User: How does a small helical protein grip a surface where greasy side chains lie among charged ones? The target is a CRP-like cAMP-activated global transcriptional regulator from Actinomycetes, and the starting design is a 69-residue minibinder.

Target sequence: MHTELQGLGRLLPPQTWNKLLAEGAARRFSEGELLLRQGDAGTHVLLLTSGHIKVTRLEPDGEELLLAVRGPGEVIGELAVLDESTRSANVLALTQCITYVLAASRFRRILTEFDVEGMVLRHVIGRYREGEEVRAELAELPAEGRVARVLLRFASAVGGPRPVLCLSQDELAGAAGLSRAAFAAELGKLRERNVVATGRRRVTICDPARLRETLPSG

Starting binder: ESVFSRIKSPEKKRRLFSAFRRFLEIMASRGGGAGMSWEEKIEILRELFSEVLSGESFDELWEEVEEAV

Here is the predicted structure of the unmutated complex.
């Protein structure tokens, strides 16, 4: 059974992705474990084949912001390797993860060998644009809509019929551009309607269809 | 054949990724680019890429990015 890949694993030719895996060394991460630290040198990439990770960044104002949740198929840490600079974000395991670790020089060599460096550049630019579009969309939504959109976004990244988001309400509120209090109030309404369930550092999307009904059509 | 594939110099390829990194740094110093239109962001990116790409090459790359999104 082939699991649908996301990110570069979906975009790269299968030959390229399989070559990267074959050249990598398997490494497992436990829930909560740090994969990459913001500010560290770009010495390697990780190819995520199982599990989910979250991406956070410490902003200049001192606030740590949840940027993304990623799943199987993602190449983690590629920009710092390709521009020979430092990690721009922290990456942590949300679940047990299986990865393949590839040294920077080997990663660059394979990309050149398969002539796919342009695909990677397009991918990172596209990811920035997608993030910009999400930010602009959220700015147009009232609090109820922001909560729904953020929950659906991360539920899509995790997948499944009843996605479990192993994220705190502080993290989710920050991603929605809301105060913790405003986020909690809207989440409480959804919980009372059995659209979501909440627990310690967990939000379960019980009824994604009803959650989508909270958003404007279109 | 993509714009990037026609660049033969490994150093020029690295410079493109470095230019994009510089773009991200500029956006971060400006509150993630809040209050800046997408067109203004594109012009910053074009300027940064100009050391490696001609204007025509940037336009072709940009069309490729839009198709991917």

Model: It has to cover nonpolar patches without stranding the neighbouring charges. All structures and binding changes here are computed, and none is confirmed by measurement. Each candidate carries mutations in the binder and is compared with the template, the best design so far.

User: Phe17, in the binder's first helix, rests against target Leu79, Leu82, Asp83 and Leu121. In which direction does Phe17Leu push binding?

Model: Sharply downward, by prediction. Leu17 touches only target Glu117. Leucine is probably too small to span the leucine cluster as the ring does.

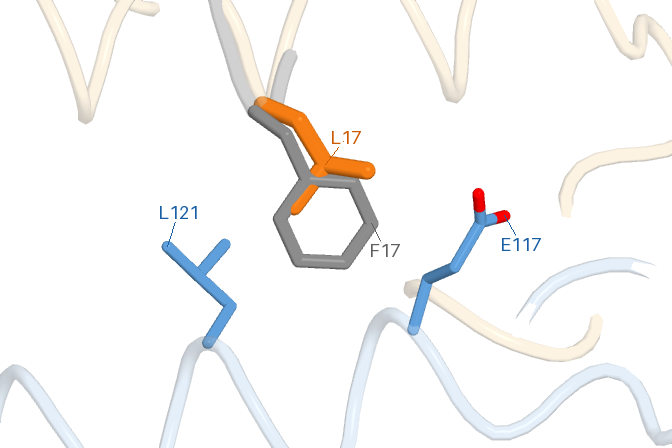
Phe17Leu near target Glu117 and Leu121, with the old binder overlaid on the new pose (old side chain gray, new orange, target blue). Here and below, any dashes link polar atoms that lie close in one sampled model; some don't hold up in repeat predictions, and the text doesn't count them.

User: Ser18 grazes target Asp83, while Trp38, in the second helix, lies against target Tyr128 and Arg129. Would you expect Ser18Lys + Trp38Tyr to destabilise the complex?

Model: Yes, it is likely destabilised. Lys18 reaches Asp83, but Tyr38 leaves Tyr128 and only brushes Arg129. The smaller ring may cover too little, though this pair cannot assign blame.

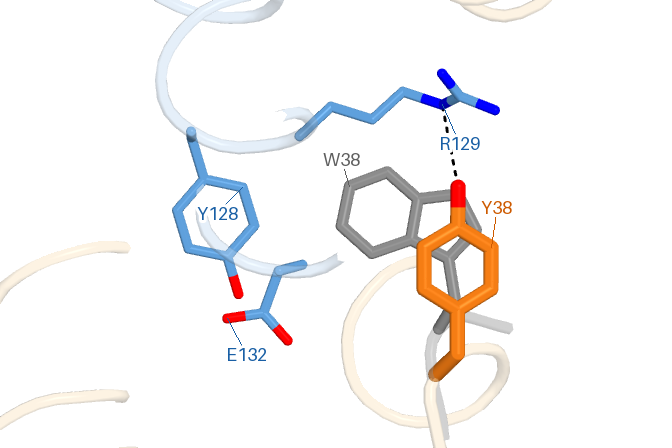
Trp38Tyr with target Tyr128, Arg129 and Glu132.

User: Glu66, in the third helix, forms a salt bridge with target Arg129. Does Phe17Leu + Glu66Trp, which also replaces the ring at the leucine cluster, improve binding?

Model: No, predicted binding declines steeply, and the binder cannot be placed reliably. Phe17Leu is already costly alone, so the effect of Glu66Trp is unknown.

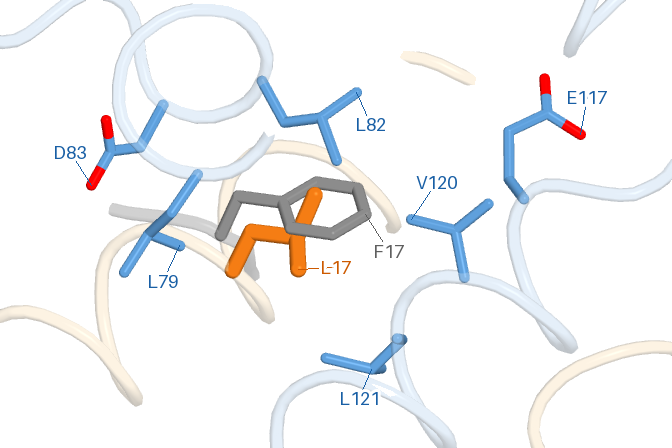
Phe17Leu with target Leu79, Leu82, Asp83 and Leu121.

User: Arg21 makes a salt bridge to target Asp83, touches Ser85 and hydrogen-bonds to the Thr86 backbone. The binder's last residue, Val69, skims target Arg129. Can Arg21Leu + Val69Pro out-bind the template?

Model: No, it is predicted to fall far short. Leu21 touches target Leu79 and Asp83 but can form neither polar link, and Pro69 makes only a glancing contact. Losing arginine's bonds is the plausible cause, although it is not isolated.

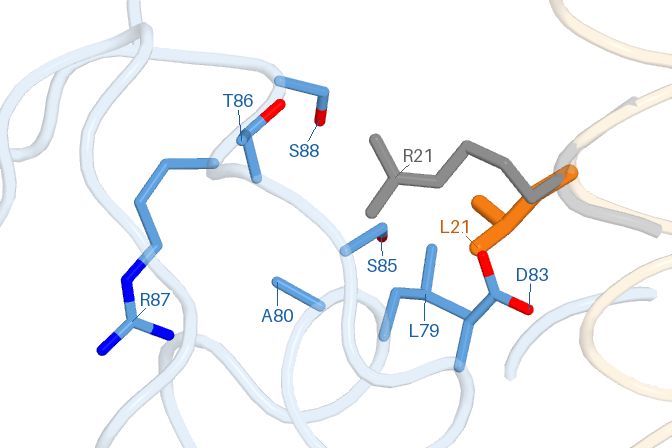
Arg21Leu with target Leu79, Asp83, Ser85 and Thr86.

User: Phe23, in the first helix, leans on target Tyr128. Is the Phe23Ile variant a tighter or a looser binder?

Model: Much looser, as modelled. Ile23 keeps no lasting contact with the target, and binder Phe17 slips off target Leu79 and Leu121. A short, branched side chain may be unable to meet the tyrosine as a ring does.

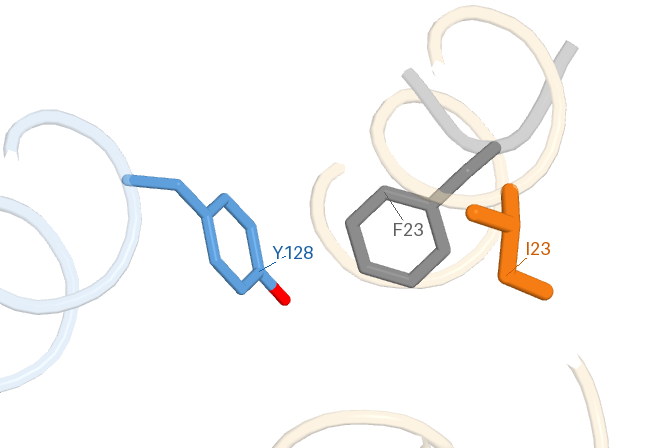
Phe23Ile with target Tyr128.

User: Val65, in the third helix, touches target Arg122 and Ile125. Does Val65Ser strengthen binding?

Model: No, predicted binding stays about the same. Ser65 keeps Arg122 and gives up Ile125, suggesting that this nonpolar contact contributes little.

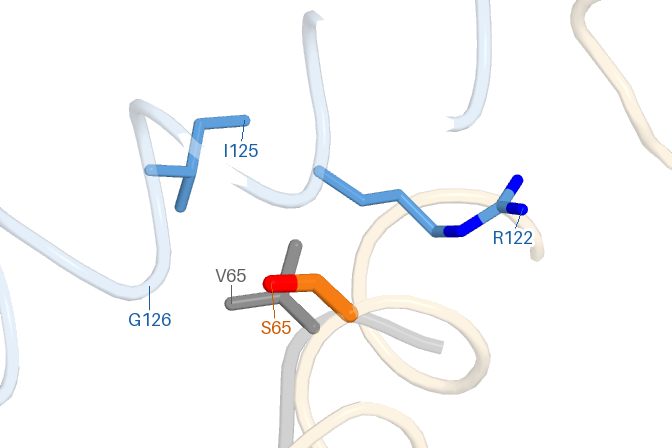
Val65Ser with target Arg122, Ile125 and Gly126.

User: Back to Ser18, at the fringe of target Asp83. Which way does Ser18Lys alone push binding?

Model: Nowhere; the prediction stays put. Lys18 touches Asp83 without forming a salt bridge. This points to Trp38Tyr as the likely source of the earlier pair's decline.

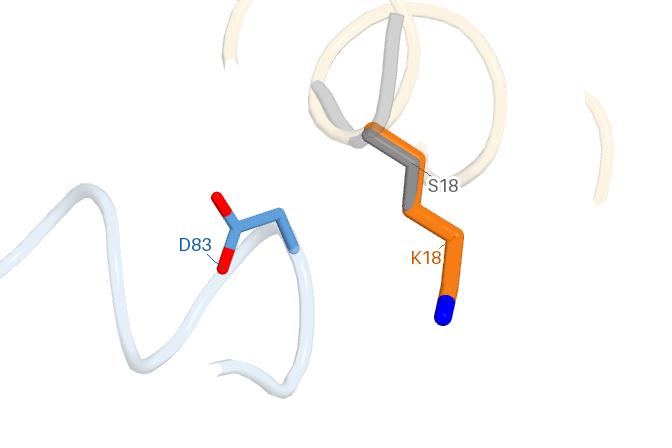
Ser18Lys with target Asp83.

User: Would you expect Phe23Leu, again replacing the ring beside target Tyr128, to destabilise the complex?

Model: Yes, it is likely destabilised a great deal. Like isoleucine, Leu23 fails to stay in touch with the target. Being hydrophobic seems insufficient here, and a flat ring may be what counts.

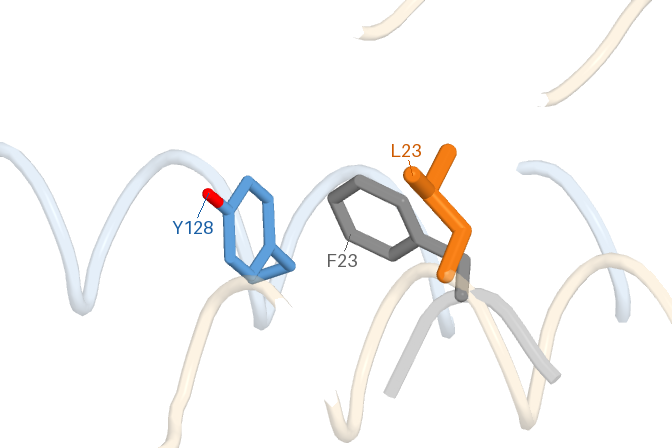
Phe23Leu with target Tyr128.

User: Lys41, in the second helix, touches and hydrogen-bonds to target Tyr128 and forms a salt bridge with Glu132. Glu64 just reaches target Arg122. Does Lys41Trp + Glu64Asp bind better?

Model: No, computed binding declines. Trp41 finds no stable partner on the target, while Asp64 remains marginal. Lysine's lost polar bonds probably matter more, but the two mutations are not separated.

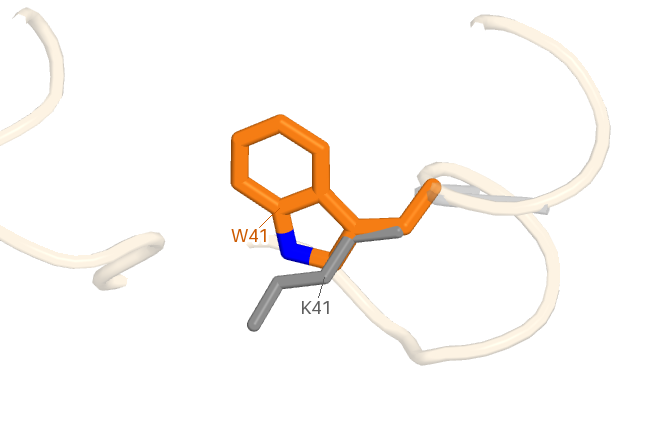
Lys41Trp, with the old binder overlaid on the new pose and no target residue near enough to draw.

User: Phe23 still has target Tyr128 as its only partner. Can Phe23His out-bind the template?

Model: Yes, the prediction says it can. His23 lies against Tyr128 and also hydrogen-bonds to it, and binder Phe20 now reaches that tyrosine too. Histidine seems to preserve the ring contact that isoleucine and leucine lose while adding a polar link. This candidate becomes the template.

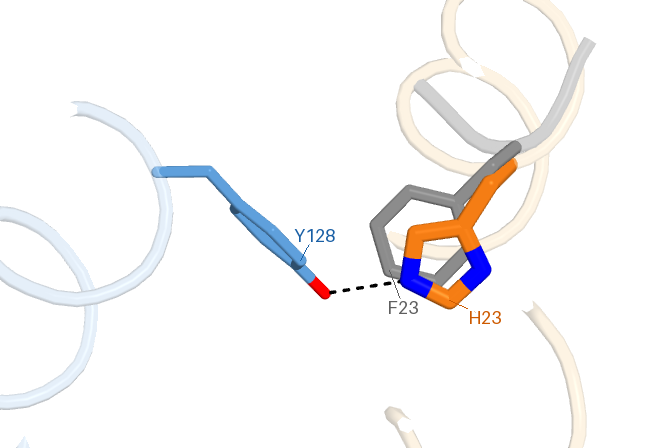
Phe23His with target Tyr128.

User: Arg14, in the first helix, lies along target Asp83 and Glu84, and Ser18 grazes Asp83. Is Arg14Met + Ser18Asn tighter or looser?

Model: Far looser by prediction, with no trustworthy bound arrangement. Removing a positive charge beside two acids could explain it, but Asn18 may contribute.

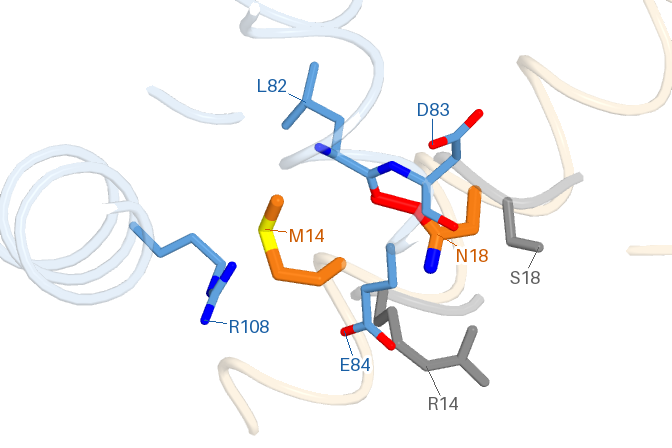
Arg14Met + Ser18Asn with target Leu82, Asp83, Glu84 and Arg108.

User: In the current template, Val65 touches target Leu121 and Ile125. Does Val65Leu strengthen binding?

Model: No, modelled binding gets weaker. Leu65 meets target Arg122 instead, and binder Ala68 loses Ile125. Since serine is tolerated in the earlier template, the extra bulk may be what disturbs this helix.

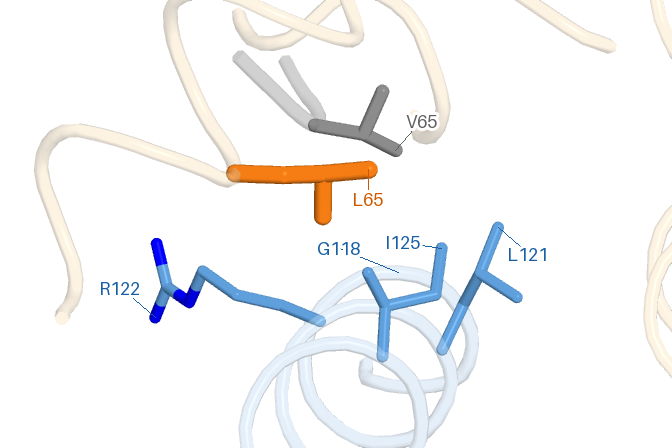
Val65Leu with target Leu121, Arg122 and Ile125.

User: Arg21 now touches target Leu79 and bonds with Asp83, Ser85 and the Thr86 backbone. Lys41 pairs with target Glu132, close to the like-charged Arg135. Where does Arg21His + Lys41Tyr push binding?

Model: A long way downward in the prediction, which settles on no dependable pose. Neither replacement is likely to sustain a salt bridge. That fits the earlier losses involving these positions, though their shares are unknown.

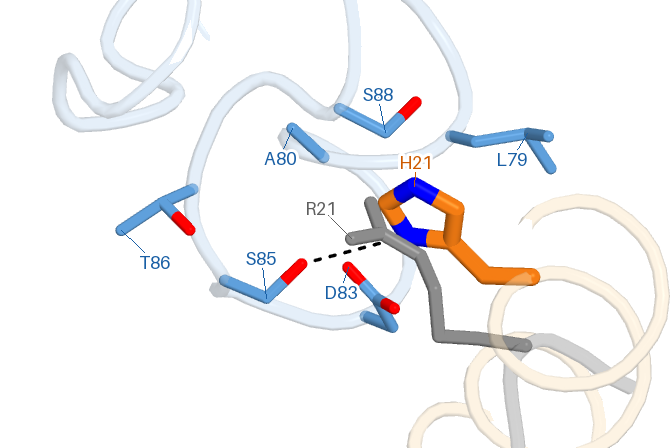
Arg21His with target Leu79, Asp83, Ser85 and Thr86.

User: Phe20, in the first helix, nestles among target Leu79, Val124, Ile125 and Tyr128. Would you expect Phe20Asn to destabilise the complex?

Model: Yes, it is likely destabilised severely. Asn20 only skims the last three, and binder Phe17 loses Leu79 as well. A small polar amide presumably leaves this greasy patch poorly covered.

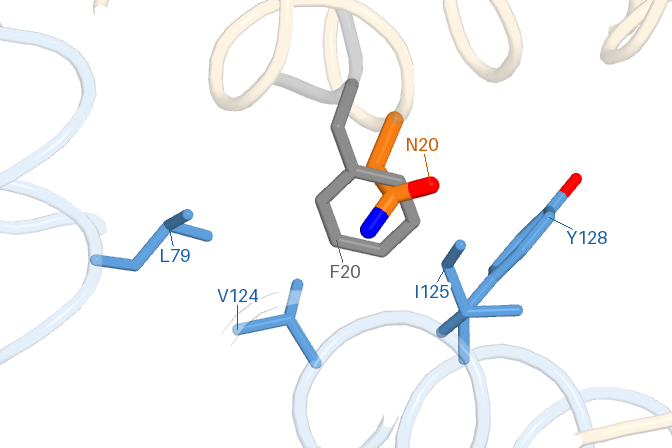
Phe20Asn with target Leu79, Val124, Ile125 and Tyr128.

User: Phe4, in the binder's opening loop, sits against target Glu117, Gly118 and Leu121. Does Phe4Tyr improve binding?

Model: No, predicted binding drops greatly. Tyr4 touches the same three residues, so its contacts do not explain the drop. Binder Phe49 and Val65 lose Leu121, and binder Ser2 loses a hydrogen bond to target Asp115, so perhaps the hydroxyl upsets the surrounding fit.

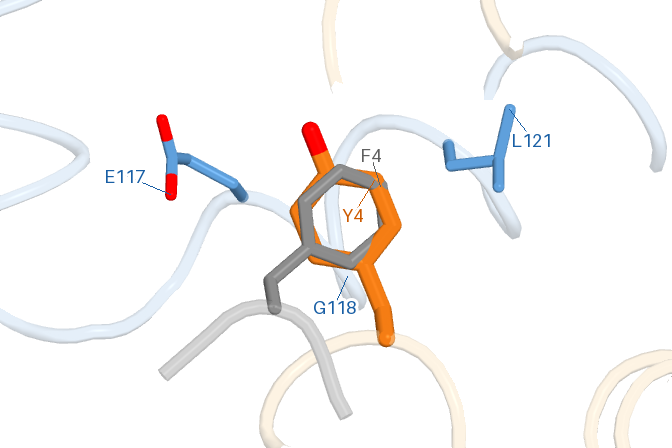
Phe4Tyr with target Glu117, Gly118 and Leu121.

User: Ser5 brushes target Asp115, and Phe17 now covers the three target leucines, Asp83 and Val120. Can Ser5Asp + Phe17Trp out-bind the template?

Model: No, the prediction is a tie. Trp17 keeps those contacts and adds target Val124. Asp5 hydrogen-bonds to the target backbone at Val116, Glu117 and Gly118, but brings its negative charge near Asp115 and Glu117. Gains and costs may cancel; a larger ring at least appears to fit.

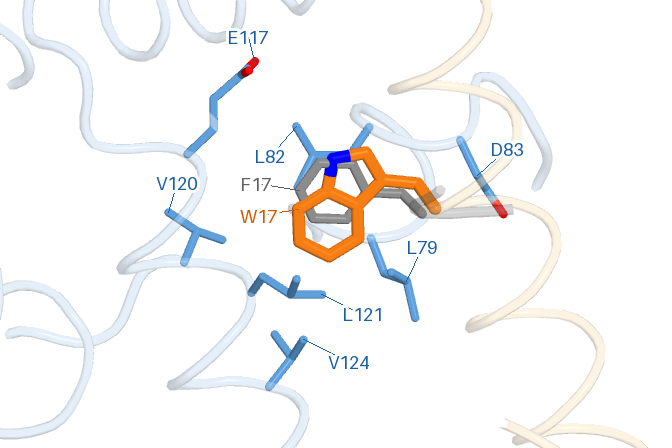
Phe17Trp with target Leu79, Leu82, Val120, Leu121 and Val124.

User: Lys12, in the first helix, has no persistent target contact. Ala68, in the third, touches target Arg122 and Ile125. Is Lys12Thr + Ala68Val tighter or looser?

Model: Tighter, as computed. Thr12 also stays clear of the target, and Val68 has the same partners as alanine. Valine may cover them more fully, but the contacts do not settle this and neither mutation is examined alone. Both pass into the template.

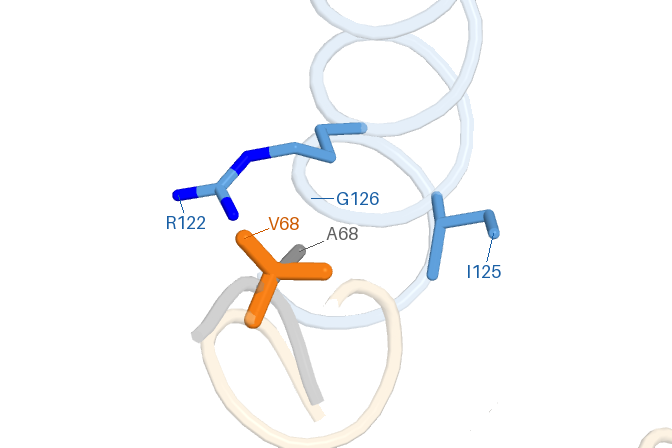
Ala68Val with target Arg122, Ile125 and Gly126.

User: Which design comes out best, and what does this target want from a binder?

Model: The best carries Lys12Thr + Phe23His + Ala68Val. It is predicted to bind far better than the start, with a confidently modelled interface.

Final binder: ESVFSRIKSPETKRRLFSAFRRHLEIMASRGGGAGMSWEEKIEILRELFSEVLSGESFDELWEEVEEVV

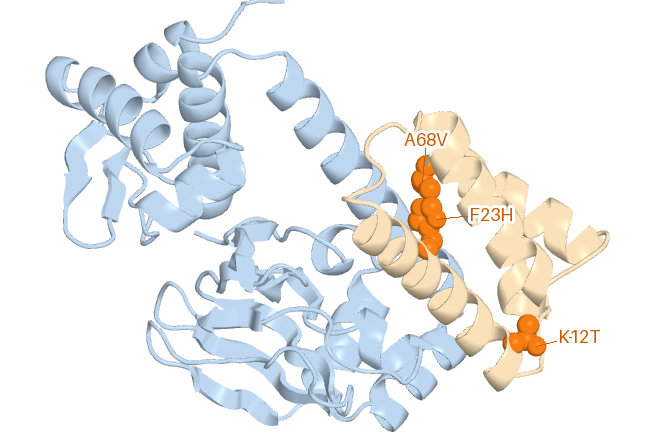
The final complex, with the target pale blue, the binder pale orange and side chains that differ from the start as orange spheres.

The predictions favor an aromatic core: binder Phe4, Phe17 and Phe20 covering the target's nonpolar patch, which includes Leu79, Leu82, Leu121, Val124 and Ile125. At target Tyr128 they favor a ring that can hydrogen-bond, binder His23, with Trp38 probably best kept alongside.

Around that core they favor positive charges facing the target's acids: binder Arg14 and Arg21 at Asp83, and Lys41 at Glu132, although this evidence comes from paired mutations. In the third helix, they favor a small side chain at binder position 65 and, together with Thr12, valine at 68 against target Arg122 and Ile125.

They disfavor shrinking the rings at binder positions 17 and 20, aliphatic replacements at 23, an added hydroxyl at 4, leucine at 65, and trading away those positive charges.